# Reading a minibinder's interface with a HIT family protein

The starting design is a 63-residue minibinder that lays its first strand and its helix against a HIT family protein from the TACK group.

Target: MICPFCKQDFSRELIHEGDYWRVTLHENQYYLGRCMIILKRHLEDPIQLSRVEVEELINLTIKYVKVLREMFNPNLFNYAMLGNIVRHVHLHIIPRYSSERTYNGLKFIDENWGKHYYPYPEFKIPEESFRKLRDEIKIYWNRVE

Starting binder: DYDEYPYLYFERVGEDGITVEIYYDPDTNTVSYEANSNSEEVIEFVRLMAEWLLAVVEAEQEQ

The predicted pose of the binder on its target:
């Protein structure tokens, strides 16, 4: 089986390259600021994560949450570590919003507020807006301790 | 008292079909879990992920 995450070039989505994980902006921005934190080595079973890998995941998650708070002030976050479709350990950070946000002239409305985050529609923003969002997250990322 | 409070779902890939669900109770600030295995490997994983969840939730609530 060919793992898409093992062969993917993440340069377009990349926010931060850690020792064990990559923080990447999600292509679907229905939830403004949604990201994936993707394990660098190929591992299908999260039970096999090492302590140092989990410790880094803690620090990356906390840092990303702080960044999104400063930028967009989400009301809460959902977290999902799923592997049924892409069998490669990764964590979704899914910010949730009780009211509209505006970014780069685009409106973001969490119509699932009060419910589970899934299902959600396809929501691709213009490439210029995606790159601006990624780059601004990187700026905040580099400022937050 | 939030119905949409984050919880974490893990599904182990493989033949054994082991599942782990980890929950956070904001009323008691505690983590609980449900798993269909009690092996040491699963218990250690739950412990590590509970550490992750408690740290993340604490950071979420700092304002």
């Amino acid at each position: 089986m060919i793992c898409p995450f093992c062969k993917q070039d993440f340069s377009r989505e990349l926010i931060h390259e850690g020792d064990y994980w990559r923080v990447t902006l999600h292509e679907n921005q229905y939830y403004l600021g949604r990201c994936m934190i993707i394990l660098k080595r190929h591992l299908e079973d999260p039970i096999q994560l090492s302590r140092v890998e989990v410790e880094e995941l803690i620090n990356l998650t906390i840092k990303y949450v702080k960044v999104l708070r400063e930028m967009f002030n989400p009301n809460l976050f959902n977290y999902a570590m799923l592997g049924n479709i892409v069998r490669h350990v990764h964590l979704h950070i899914i910010p949730r919003y009780s009211s509209e946000r505006t970014y780069n002239g685009l409106k973001f409305i969490d119509e699932n507020w009060g419910k589970h985050y899934y299902p959600y529609p396809e929501f691709k923003i213009p490439e210029e807006s995606f790159r601006k969002l990624r780059d601004e997250i990187k700026i905040y990322w580099n400022r937050v301790e | 008292d939030y119905d949409e409070y984050p919880y974490l779902y893990f599904e182990r890939v493989g033949e054994d079909g082991i599942t782990v669900e980890i929950y956070y109770d904001p009323d008691t600030n505690t983590v609980s879990y449900e798993a269909n295995s009690n092996s040491e490997e699963v218990i250690e994983f739950v412990r590590l992920m509970a550490e992750w969840l408690l740290a993340v939730v604490e950071a979420e609530q700092e304002q």

On the binder's strand, L8 rests on target Y79 and F10 on target P46 and M81. On its helix, W52 nestles among target L57, I58, T61, Y79 and L91, hydrogen-bonding to T61, while E60 reaches target R69, F77 and Y79. Binder R12 and E51 form salt bridges with target D45 and R51, respectively.

Every structure and binding outcome here comes from computation, with nothing measured. Each variant is compared with the parent sequence, the best design up to that point.

## Q61N

How would binding shift if the binder took on Q61N?

Prediction: It would probably not shift. Near the helix's end, glutamine makes no lasting contact and the shorter asparagine only grazes target R69. The parent sequence stays.

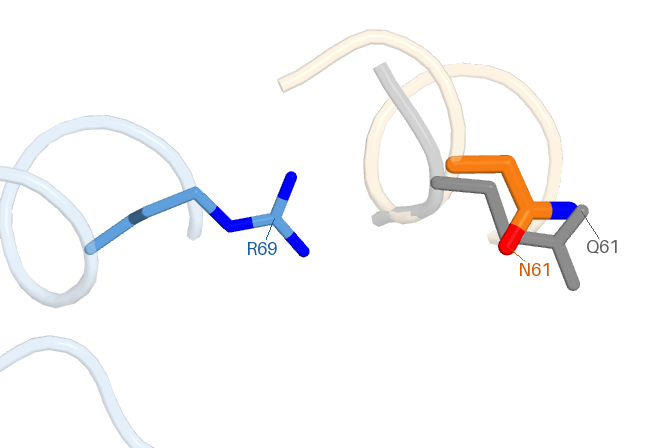
Q61N beside target R69, with the old side chain gray, the new one orange and target residues blue. These views use one predicted model apiece and draw its polar contacts as dashes; only those that persist from model to model count as bonds in the text.

## E4K, F45A and W52F

Suppose E4K, F45A and W52F were present. Would this become a poorer binder?

Prediction: No, about as good as before, so none is kept. Loop position 4 skims target L76 with either charge. In the helix, A45 keeps target I47 but loses P46, and F52 stays in the hydrophobic pocket without the Y79 contact or T61 hydrogen bond. Binder Y9 gains a backbone bond to target Y79, so gains and losses may cancel.

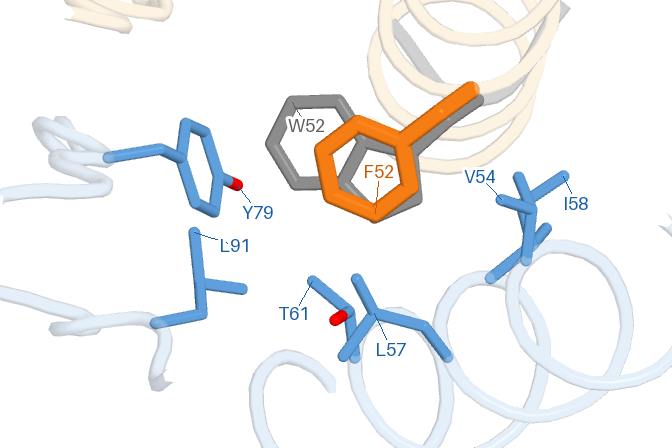
W52F among target V54, L57, I58, T61, Y79 and L91.

## Y9W and M49L

Y9W with M49L would impair recognition of the target. True?

Prediction: True, recognition would be impaired. In the parent sequence, strand residue Y9 brushes target M81 and L82, and helix residue M49 touches target V54. The variant cannot be placed reliably, leaving the cause unclear.

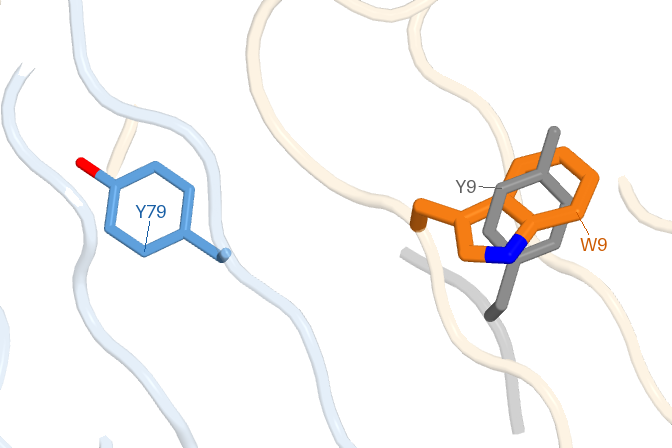
Y9W near target Y79.

## D3L and W52F

After D3L and W52F, how well does this binder bind?

Prediction: Probably better than before, and both changes carry forward. Loop position 3 has no lasting contact either way. F52 again fits against target L57, I58, T61 and L91, and binder Y9 again gains its backbone bond to target Y79. The smaller ring may let the strand settle, though neither change is tested alone.

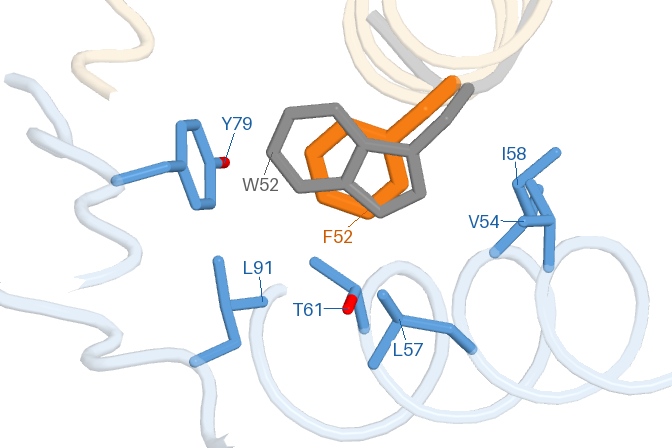
W52F with target V54, L57, I58, T61, Y79 and L91.

## F10Y and M49E

Is the variant with F10Y and M49E better, worse or tied?

Prediction: Worse. Y10 loses target I47, E49 loses target V54, and binder Y7 and Y9 lose their backbone bonds to target Y79. Adding a hydroxyl and a charge near hydrophobic M81 of the target may disturb the strand pairing.

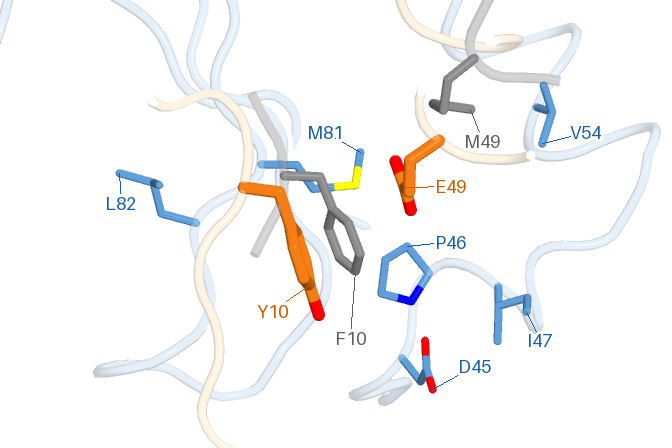
F10Y and M49E near target D45, P46, I47, V54, M81 and L82.

## E60R and Q63Y

How would binding shift with E60R and Q63Y?

Prediction: It would likely weaken. R60 reaches target V65, N75, L76 and F77 but gives up the hydrogen bond to Y79. It also brings positive charge near target R69, a plausible cost. Terminal position 63 has no lasting contact in either form.

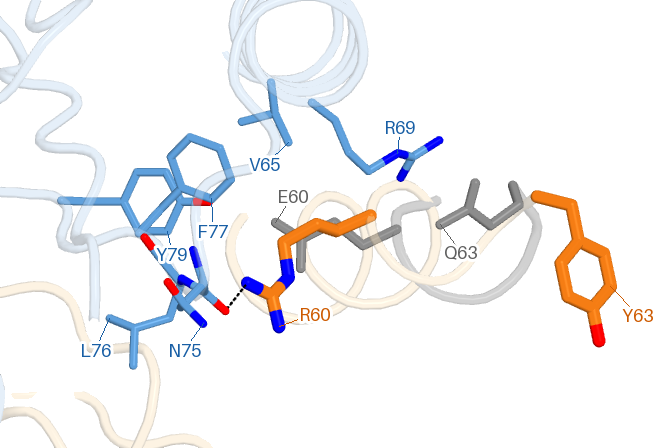
E60R and Q63Y with target V65, R69, N75, L76, F77 and Y79.

## Y7I and Y9V

Suppose Y7I and Y9V were present. Would binding suffer?

Prediction: No, it would be about as good, and the parent sequence stays. I7 touches target N78, while V9 loses target L82. Both keep their backbone bonds to the target strand, which may matter more than the rings.

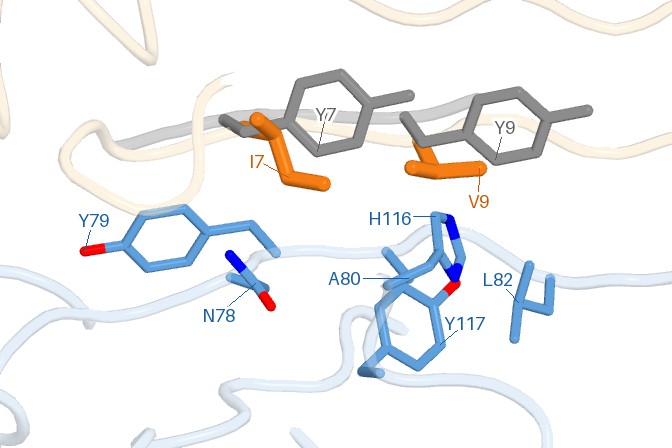
Y7I and Y9V along target N78, Y79, A80, L82, H116 and Y117.

## F10L

F10L would impair recognition. True?

Prediction: Not true; recognition stays steady, and the change is not kept. Leucine retains target M81 while losing P46 and I47, suggesting that this strand position needs no aromatic ring.

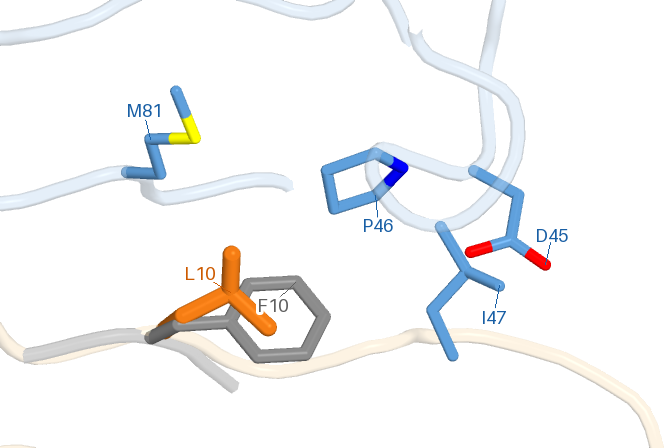
F10L beside target D45, P46, I47 and M81.

## E41D and E60K

After E41D and E60K, how well does this binder bind?

Prediction: Probably far less well than before. Helix position 41 still touches target I47. K60 loses the hydrogen bond to target Y79 and, like arginine, puts positive charge near target R69, making it the likelier culprit.

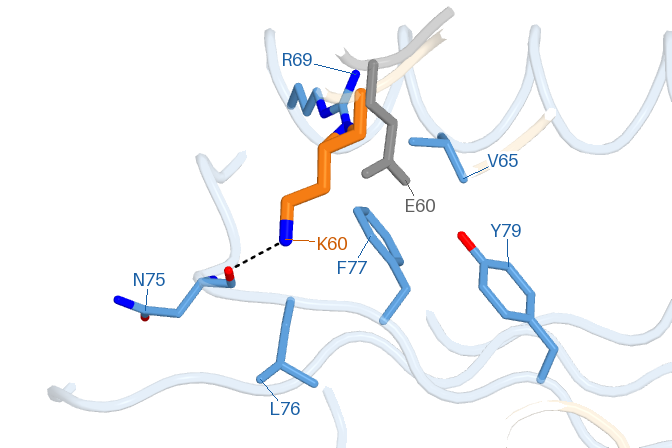
E60K near target V65, R69, N75, L76, F77 and Y79.

## Y2E and R12F

Would you tag Y2E with R12F as better, worse or a tie?

Prediction: Worse. E2 largely loses the tyrosine's contact with target G114. Loop residue F12 lies against target D45, P46 and I47 but cannot form arginine's salt bridge to D45. The added packing apparently fails to offset the losses.

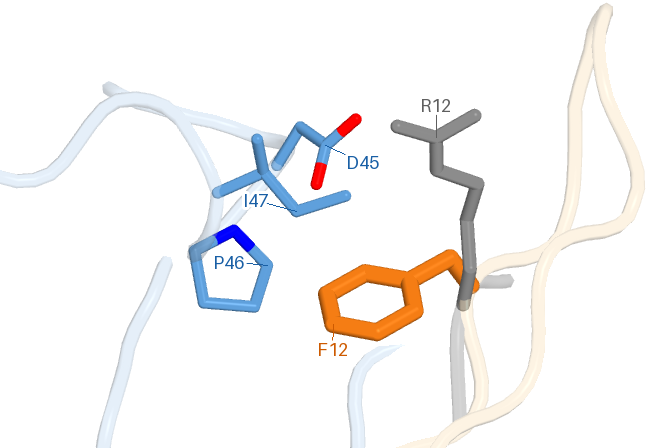
R12F against target D45, P46 and I47.

## L48I and A59R

How would binding shift if the helix took on L48I and A59R?

Prediction: It would likely weaken. I48 meets target V54 more fully, and R59 adds a hydrogen bond to target N59. However, binder M49 loses target V54 and binder F52 loses target L91, hinting at a less well seated helix.

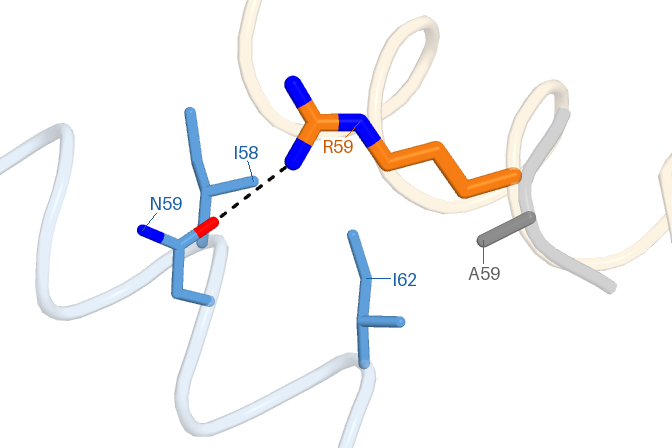
A59R near target I58, N59 and I62.

## V42W, F45M and A55D

Suppose V42W, F45M and A55D were present. Would this become a poorer binder?

Prediction: Yes, a far poorer one, with no dependable bound model. In the parent sequence, these helix positions face target P46, I47, I58 and I62. Tryptophan's bulk or aspartate's charge could suit that nonpolar surface badly, but the effects cannot be separated.

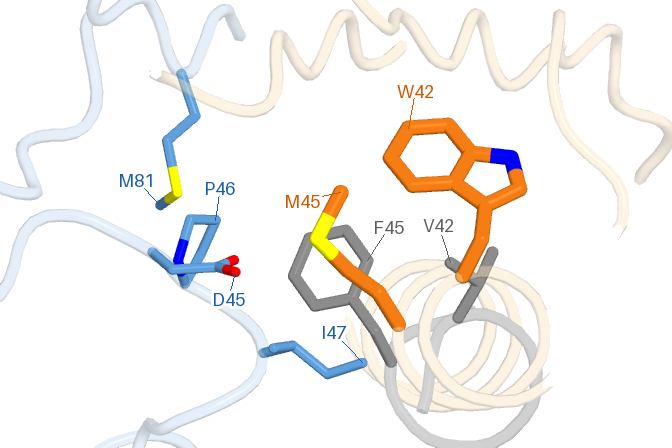
V42W and F45M near target D45, P46, I47 and M81.

## Y9L and V13T

Y9L with V13T would impair recognition. True?

Prediction: Not true; recognition stays steady, so the parent sequence remains. L9 loses target L82 but keeps its backbone bonds to Y79 and M81. In the loop, T13 trades contacts with target G83 and R87 for hydrogen bonds to N84.

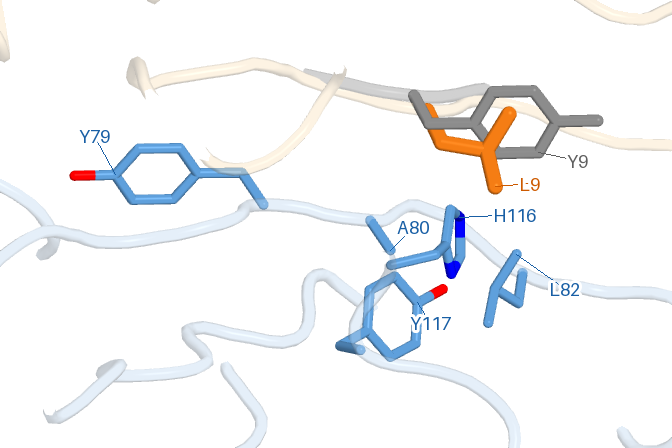
Y9L beside target Y79, A80, L82, H116 and Y117.

## F10I

After F10I, how well does this binder bind?

Prediction: Probably far better than before, and the change carries forward. I10 keeps target P46 and M81, while binder E11 gains hydrogen bonds to the backbone of target G83 and N84. The gain comes despite binder R12 losing its salt bridge and E60 its hydrogen bonds. Isoleucine branches next to the backbone and favors strands, which may position the following loop as leucine does not.

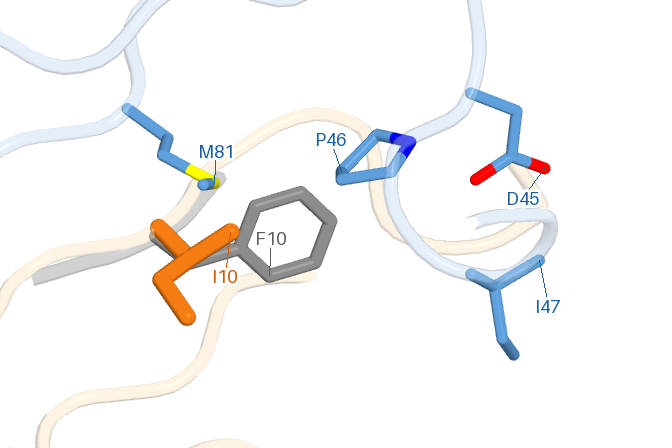
F10I beside target D45, P46, I47 and M81.

## L3T and L8Y

Is the variant with L3T and L8Y better, worse or tied?

Prediction: Far worse. L3 now lies against target G114 and K115, whereas threonine only grazes G114. Y8 still touches target Y79, but binder I10 loses target P46 and binder E11 loses its bonds to the target backbone. The larger side chain may displace the strand.

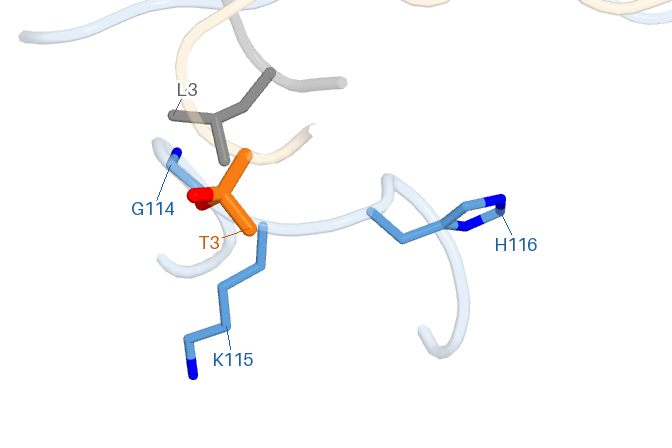
L3T near target G114, K115 and H116.

## E4D, R12Y and E41R

How would binding shift with E4D, R12Y and E41R?

Prediction: It would likely weaken greatly. Positions 4 and 41 keep their contacts. Y12 leaves target G83 and R87, removing a like-charge pairing, yet the same I10 and E11 contacts vanish again. A bulky ring may fit this loop poorly.

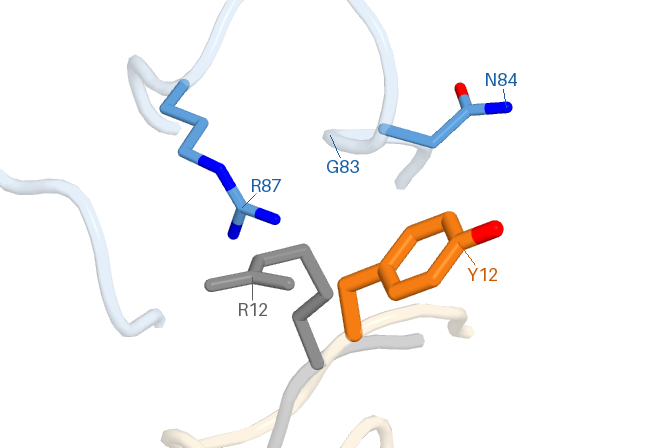
R12Y with target G83, N84 and R87.

## T19P and E60D

Suppose T19P and E60D were present. Would binding suffer?

Prediction: No, it would improve, and both changes carry forward. Position 19 has no lasting target contact, though proline could stiffen its loop. D60 loses target F77 but keeps V65 and the salt bridge that E60 by now makes with R69. No new contact explains the gain.

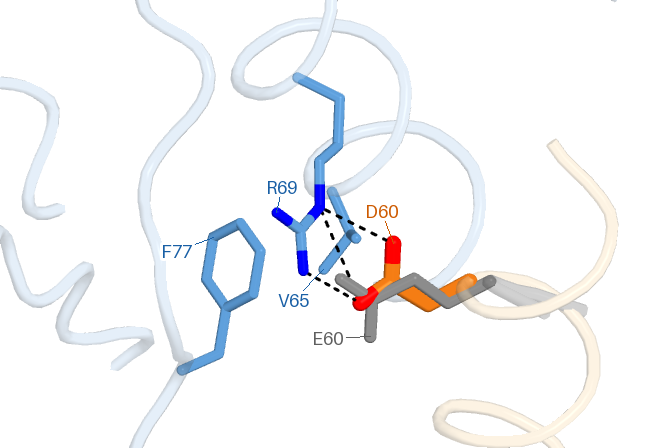
E60D near target V65, R69 and F77.

## L8H and F45A

L8H with F45A would impair recognition. True?

Prediction: True, severely, and no trustworthy bound arrangement emerges. The changes replace hydrophobic side chains resting on target Y79, P46 and I47. F45A appeared in an earlier tie, which casts suspicion on the polar histidine, although the parent sequence differed then.

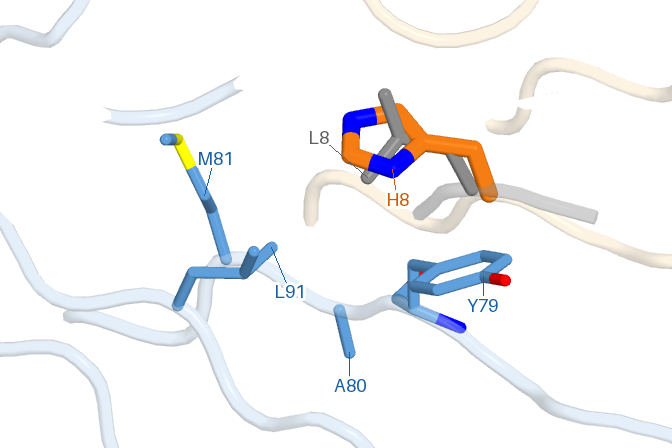
L8H near target Y79, A80, M81 and L91.

## R12G, E21L and R47E

After R12G, E21L and R47E, how well does this binder bind?

Prediction: Probably better than before, and all three are kept. G12 only brushes target D45 and P46, and binder L8 gains target A80. Removing arginine from beside target R87 may relieve repulsion without adding a ring's bulk. Binder positions 21 and 47 make no lasting target contact but could contribute indirectly.

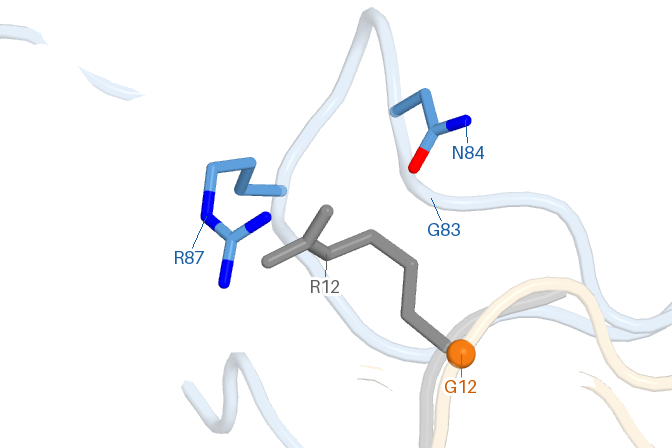
R12G with target G83, N84 and R87.

## What this target wants

The best design combines D3L, F10I, R12G, T19P, E21L, R47E, W52F and E60D, and is predicted to bind far better than the start.

Final binder: DYLEYPYLYIEGVGEDGIPVLIYYDPDTNTVSYEANSNSEEVIEFVELMAEFLLAVVEADQEQ

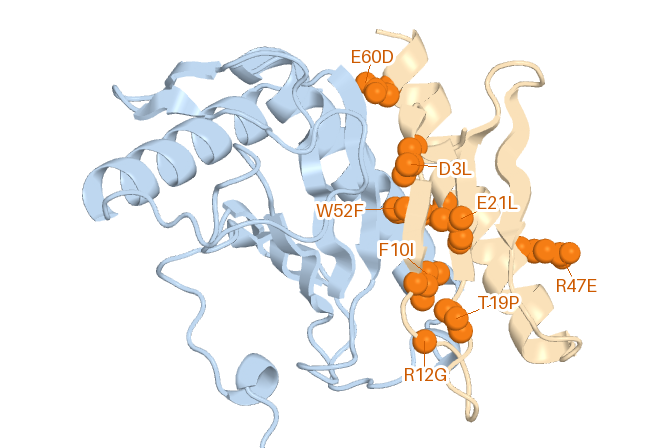
The final complex, with the target pale blue, the binder pale orange and changed side chains as orange spheres.

The predictions favor a binder strand whose backbone, at positions 7, 9 and 11, pairs with target Y79 and M81. Side chains at 7 and 9 have some freedom. Leucine is preferred at 8, and isoleucine at 10 has the clearest support, alongside E11 bonding to target G83 and N84. Glycine at 12 and leucine at 3 both arrive in improved variants.

Along the helix, the favored design sets hydrophobic F45, L48, M49, F52 and V56 against the target's nonpolar surface, with F52 in the pocket. Acidic E51 and D60 meet target R51 and R69.

The predictions disfavor positive charge at 60, aromatic rings at 12, tyrosine or histidine at 8, and new charges on the helix's hydrophobic face. Each of these warnings rests on combined changes, so the blame remains an inference.